Designing a minibinder against a DUF493 domain

This site on a DUF493 domain-containing protein from the PVC group poses a mixed chemical problem: its strands expose hydrophobic side chains alongside arginines, next to a serine-rich loop. A binder must cover the greasy surface while compensating any polar groups it takes out of water.

Target sequence: MSIRVNHSENGHPDGAPQQVEYPAIFHFRVITEASSAAEPELTVVLAAYRVIEPLAASRASSSGRYCAYSVSIELQTPDELRTLDAALKRVPGVRMVL

Starting binder, 84 residues: HLKLKNWEELRNIAREIVAKKGKTSKKLKDAAEFFIELAEIMEEEEEEYELSDEILDEISEKLIKEDPEYPEFIKKVLEELKNQ

The predicted pose of the binder on its target:
Amino acid sequence: MSIRVNHSENGHPDGAPQQVEYPAIFHFRVITEASSAAEPELTVVLAAYRVIEPLAASRASSSGRYCAYSVSIELQTPDELRTLDAALKRVPGVRMVL
Amino acid sequence: HLKLKNWEELRNIAREIVAKKGKTSKKLKDAAEFFIELAEIMEEEEEEYELSDEILDEISEKLIKEDPEYPEFIKKVLEELKNQ
């Protein structure tokens, strides 16, 4: 919930606090430990959703300990957003979803 | 560039946590090291990702859960970031 509000693209809201009209496209960043096998499991989670921009590695941290992935997903309701956020966070190696 | 400032402040605060001797648990230092690298990633991605109050709440929860000895310090620091 809170993290999706940070996407200021055209689902945008955000400078605006918390109101998004659904369906809406959310742009996620998923931060993982670089040594983890998170990418295949993230792909499995996302298979249940309407992916607009596919999961892609965007960069690693300078130490090489963490990787960032981006993905954009159309979600139909706030409950679906909460469900996706929780599912992504349960993937081993995921440290944060933004 | 205001968004860049917010991530820089998180990085600076996390560096101070890592640098403290004696009173900071290993788990808090590990969490702070993660937030240093998170800030690096988000600054390089750029201005489209703002450090929002909701992200700061999530960060605060993670830091406080990892080290209950310093919850007031962490809360104060993160509240200062929100009030910029």
């Amino acid at each position: 919930m809170s993290i999706r509000v940070n996407h200021s693209e055209n689902g945008h809201p955000d400078g605006a606090p918390q109101q998004v009209e659904y369906p809406a496209i959310f742009h996620f960043r998923v931060i993982t430990e670089a040594s983890s096998a998170a990418e295949p499991e993230l792909t499995v989670v996302l298979a249940a959703y309407r992916v607009i921009e596919p999961l892609a590695a965007s960069r690693a941290s300078s130490s090489g300990r963490y990787c960032a992935y981006s993905v954009s997903i159309e979600l139909q309701t706030p409950d679906e957003l909460r469900t996706l956020d929780a599912a992504l966070k349960r993937v081993p190696g995921v440290r944060m979803v933004l | 560039h205001l968004k860049l400032k917010n991530w820089e402040e998180l990085r600076n605060i996390a560096r101070e946590i890592v640098a403290k001797k004696g009173k900071t648990s290993k788990k808090l230092k590990d969490a702070a090291e993660f937030f240093i690298e998170l800030a690096e990633i988000m600054e390089e991605e750029e201005e489209e990702y703002e450090l929002s109050d909701e992200i700061l709440d999530e960060i605060s929860e993670k830091l406080i859960k990892e080290d209950p000895e310093y919850p007031e310090f962490i809360k104060k620091v993160l509240e200062e970031l929100k009030n910029q």

All structures and outcomes here are computational predictions, and none has been confirmed by experiment. Each mutant is compared with the parent sequence, the best design up to that point. Mutated residues are the binder's, and the partners they touch are the target's.

1. The first mutant has lysine in place of Met42, which rests on Leu98 from helix 2, and aspartate in place of Glu58, which pairs with Lys89 and touches Met96 from helix 3. The modelled interface deteriorates sharply, leaving no reliable pose. Burying a charge or shortening the acid could each be responsible.

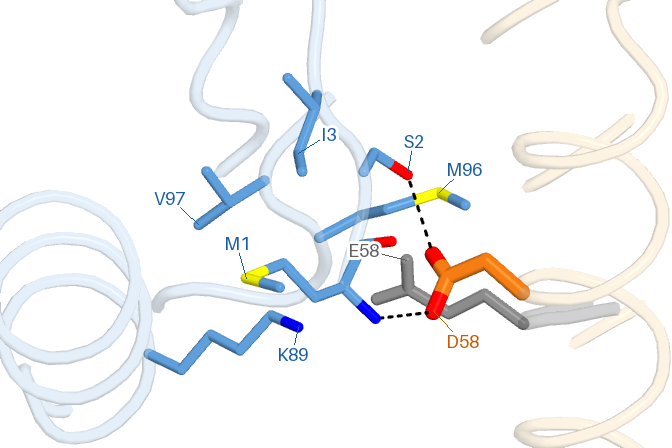
Aspartate in place of Glu58, with the old side chain gray, the new one orange and target residues, including Lys89 and Met96, blue. In every panel, a dashed line is a polar contact in that particular model; a bond that most other predictions lack is treated as absent in the text.

2. Leucine goes in place of Ile41, which lies against Arg59 and Ser61 from helix 2. The following loop takes aspartate in place of Glu45, a partner of Arg29, Ser58 and Arg59, and isoleucine in place of Leu51, which has no stable contact. The modelled interface holds level. In a shifted pose, leucine adds Ile31, Ala60 and Ala68 while aspartate only grazes Arg29, so gain and loss may cancel.

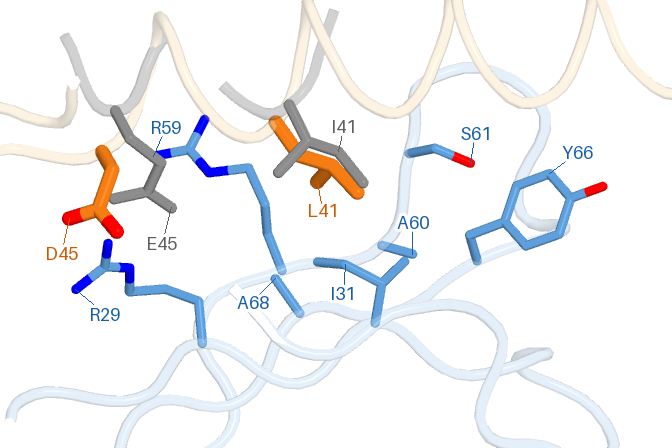
Leucine in place of Ile41 and aspartate in place of Glu45, with target Arg29, Ile31 and Arg59.

3. This mutant puts tryptophan in place of Phe34, which nestles among Ile31, Tyr66, Arg95 and Met96 from helix 2. Helix 3 takes isoleucine in place of the noncontacting Glu54 and leucine in place of Ile55, a neighbour of Leu98. A large deterioration follows, with no dependable docking. The indole may be too bulky, though its effect is not isolated.

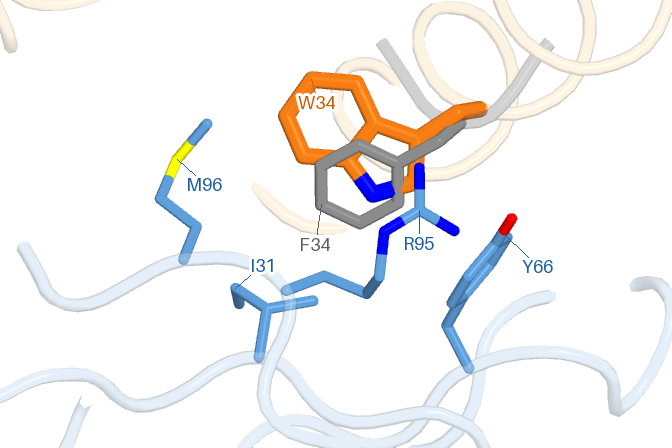
Tryptophan in place of Phe34, with target Ile31, Tyr66, Arg95 and Met96.

4. Threonine stands in place of both Ser52, a loop residue without a partner, and Glu37, which hydrogen-bonds to Ser61 and Ser63 and leans on Tyr66 from helix 2. The modelled interface deteriorates severely, and placement becomes uncertain. Threonine probably cannot reproduce the carboxylate's bonds to the serine loop.

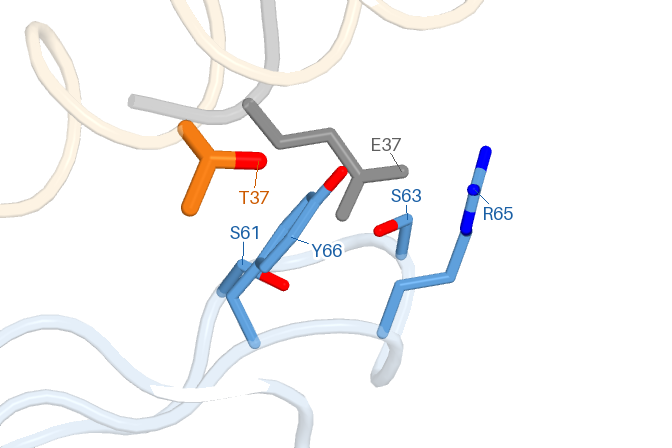
Threonine in place of Glu37, with target Ser61, Ser63, Arg65 and Tyr66.

5. Arginine in place of Glu37, at the serine loop, comes with tyrosine in place of Leu38, which touches Ile31, and proline in place of the noncontacting loop residue Glu50. The deterioration is steep, and no convincing pose emerges. Charge reversal near target Arg65, crowding at Ile31 and a constrained backbone are all plausible causes.

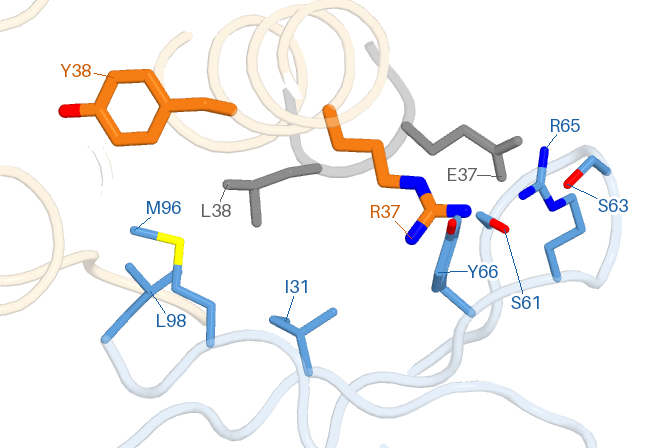
Arginine in place of Glu37 and tyrosine in place of Leu38, laid onto the earlier pose, with target Ile31 and Arg65.

6. Asparagine goes in place of both Glu44, the helix 2 salt-bridge partner of Arg59, and Glu54, which has no partner. The modelled interface is about as good as before. The pose shifts, with Asn44 touching Arg59 without the bridge and Asn54 meeting His12. That bridge seems dispensable, or its loss is offset.

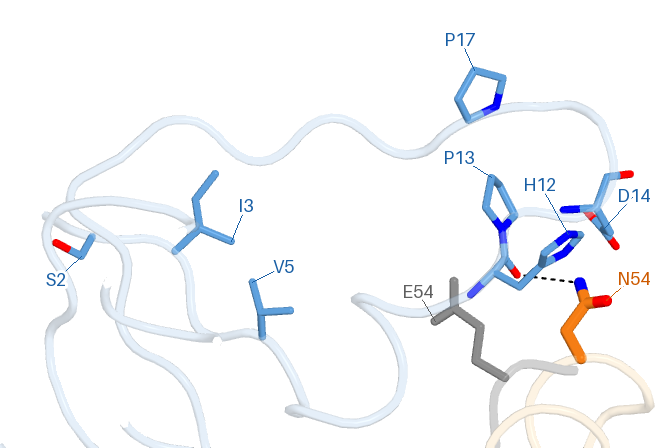
Asparagine in place of Glu54, with target His12, Pro13 and Asp14.

7. Leucine returns in place of Ile41, beside Arg59 and Ser61, now with methionine in place of Ile59, which touches Met96 from helix 3. The modelled interface deteriorates. Leucine adds Ile31 and Ala68, methionine keeps Met96, and binder Tyr49 moves from Arg29 to Leu98. Since leucine is tolerated in mutant 2, the flexible methionine is the likelier cause.

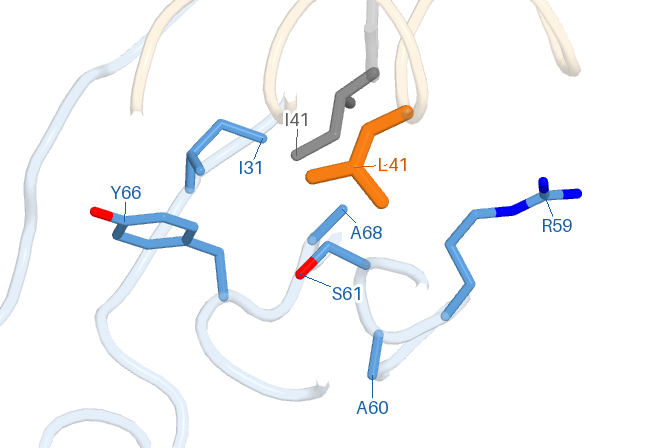
Leucine in place of Ile41, with target Ile31, Arg59, Ser61 and Ala68.

8. Next comes methionine in place of Ile41, again at Arg59 and Ser61, with histidine in place of Tyr49, which lies on Arg29, and alanine in place of the noncontacting Leu56. The modelled interface improves, and this becomes the parent sequence. Met41 adds Ile31 and Ala60, His49 has no stable contact, and binder Trp7 reaches Leu98. Fuller hydrophobic coverage may help, but leucine makes similar contacts without a gain, so the other mutations may matter too.

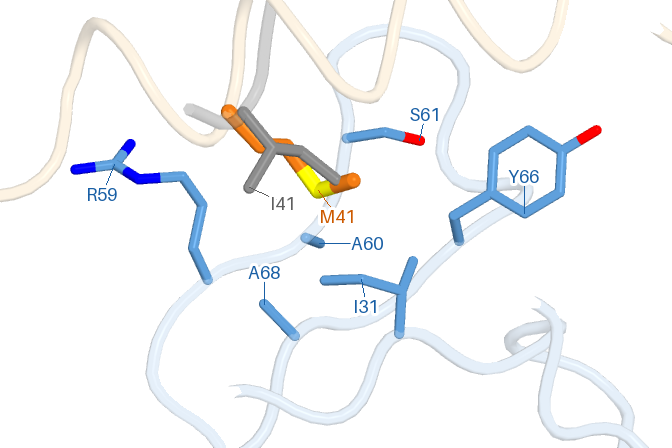
Methionine in place of Ile41, with target Ile31, Arg59, Ala60 and Ser61.

9. This mutant has aspartate in place of Glu37, which now pairs with Arg65 as well as meeting the serines and Tyr66, and asparagine in place of the noncontacting Glu79 in helix 4. The outcome is essentially unchanged. Asp37 keeps its bonds to Ser63 and Arg65 but merely touches Ser61, suggesting that the carboxylate matters more than its reach.

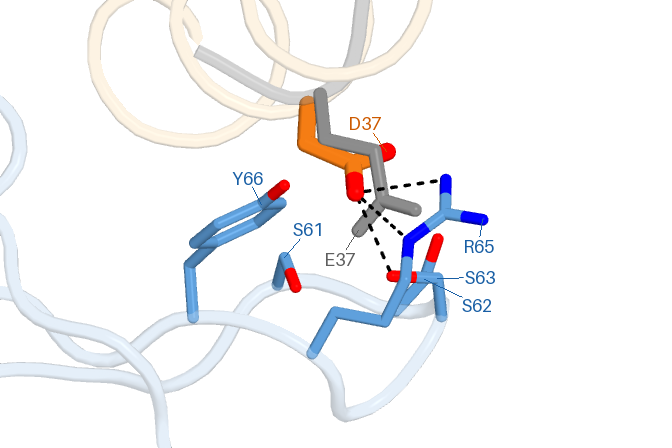
Aspartate in place of Glu37, with target Ser61, Ser63 and Arg65.

10. Helix 3 takes glutamate in place of the noncontacting Asp53 and methionine in place of Glu58, the partner of Lys89 and Met96. The modelled interface deteriorates greatly. Neither new residue holds the target, the pose shifts, and binder Ile55 and Ile59 lose Leu98 and Met96. The salt bridge may be what positions this helix.

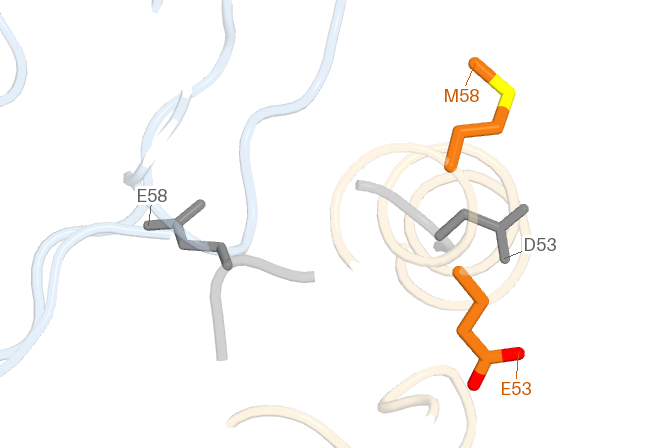
Methionine in place of Glu58 and glutamate in place of Asp53, with the old binder laid onto the new pose.

11. Aspartate goes in place of both Glu33 and Glu44, the helix 2 acids paired with Arg65 and Arg59 respectively. The modelled interface stays roughly level. Asp44 keeps its salt bridge while Asp33 loses contact, perhaps cheaply because binder Glu37 can also serve Arg65.

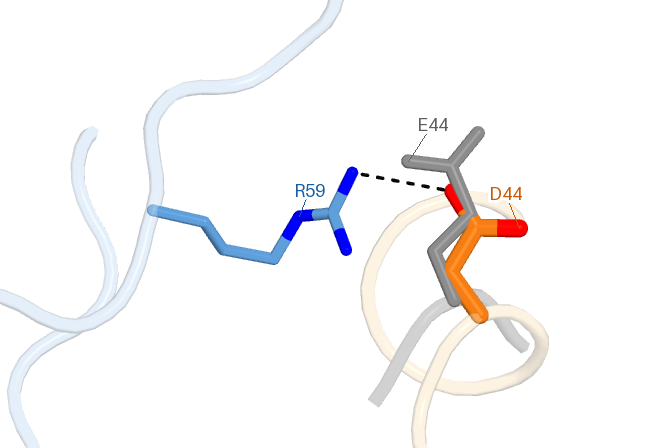
Aspartate in place of Glu44, with target Arg59.

12. Leucine in place of Glu37, at the serines and Arg65, accompanies valine in place of Ile59, at Met96. The deterioration is large, with no trustworthy pose. Leucine's side chain cannot hydrogen-bond to the loop, a likely cause, although the smaller valine may contribute.

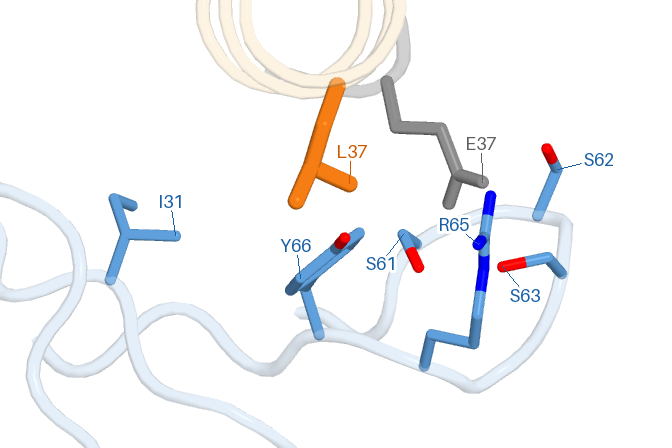
Leucine in place of Glu37, laid onto the earlier pose, with target Ser61, Ser63 and Arg65.

13. Here lysine stands in place of Glu37, facing the same loop, and leucine in place of Glu45, the partner of Arg29. The modelled interface deteriorates drastically, and docking is unresolved. Removing two acids from arginine partners while adding a positive charge probably spoils the electrostatic match.

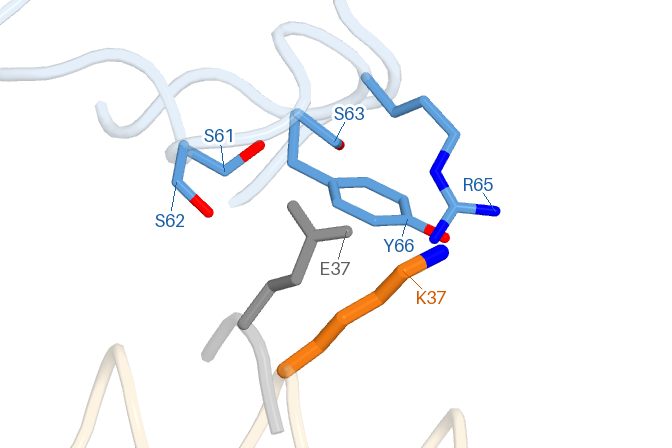
Lysine in place of Glu37, laid onto the earlier pose, with target Ser61, Ser63 and Arg65.

14. Serine in place of His1 and glutamate in place of Asp30, in helix 2, alter two residues without stable contacts. The modelled interface improves, and both mutations enter the parent sequence. Neither new residue engages the target. Binder Glu37 gains a hydrogen bond to the Ser63 backbone, but the contacts offer no direct explanation.

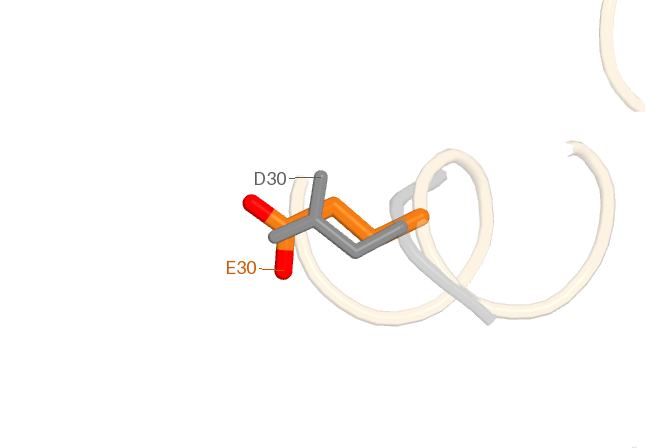
Glutamate in place of the binder's Asp30.

15. Tyrosine goes in place of both His49, now resting on Arg29, and Ile55, now touching His12 and Leu98. The modelled interface deteriorates markedly. Tyr49 hydrogen-bonds to Arg29 and touches Asn6, and Tyr55 meets Ser8 and Leu98, yet binder Glu37 loses its backbone bond and Glu58 leaves Met96. Since the starting design accommodates Tyr49, bulk at position 55 is the stronger suspect.

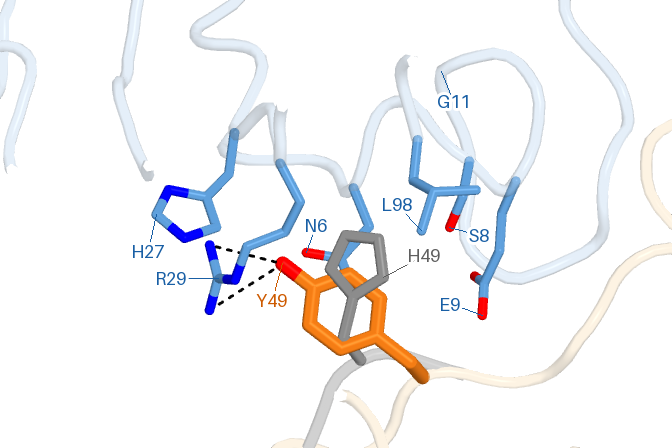
Tyrosine in place of His49, with target Asn6, Arg29 and Leu98.

16. Aspartate in place of Glu45, currently bonded to Arg29 and Ser58, comes with methionine in place of the noncontacting Tyr70 in helix 4. The modelled interface improves, and both mutations are kept. Asp45 retains only the Arg29 salt bridge and Met70 has no partner, so the contacts leave the gain unexplained.

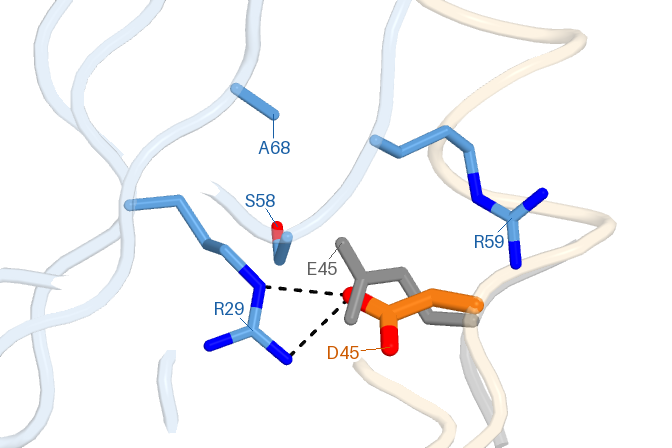
Aspartate in place of Glu45, with target Arg29, Ser58 and Arg59.

Mutant 16 is the best design overall, carrying Ser1, Glu30, Met41, Asp45, His49, Ala56 and Met70. Its interface is confidently predicted and greatly improved over the start.

Final binder: SLKLKNWEELRNIAREIVAKKGKTSKKLKEAAEFFIELAEMMEEDEEEHELSDEIADEISEKLIKEDPEMPEFIKKVLEELKNQ

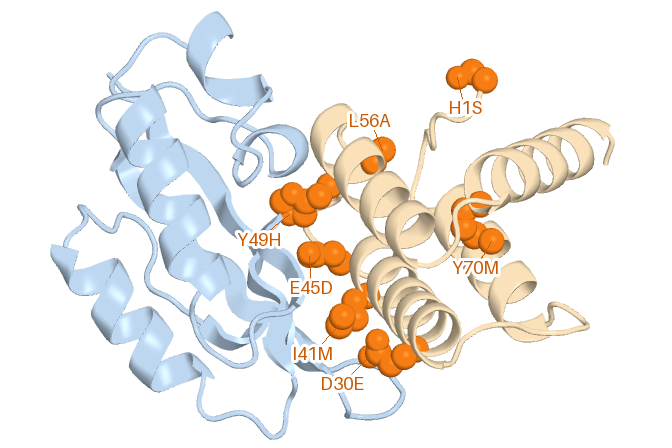
The final complex, with the target pale blue, the binder pale orange and side chains that differ from the start as orange spheres.

The predictions favor a hydrophobic centre bordered by acids. In the centre, binder Phe34, Leu38 and Met41 cover target Ile31, while Phe34 and Ile59 meet Met96, and Trp7, Met42 and Ile55 surround Leu98. At the border, the clearest preference is for a carboxylate, glutamate or aspartate, at binder position 37, facing the target's serine loop. Glutamate appears preferred at binder position 58, opposite Lys89, and binder Asp45, Glu47 and His49 gather around Arg29. Binder positions 33 and 44 are more forgiving.

The predictions argue against removing the acid at binder position 37, shortening or neutralizing Glu58, placing a charge at 42, or enlarging 34 or 55. Each of these warnings is an inference from mutants carrying several mutations at once.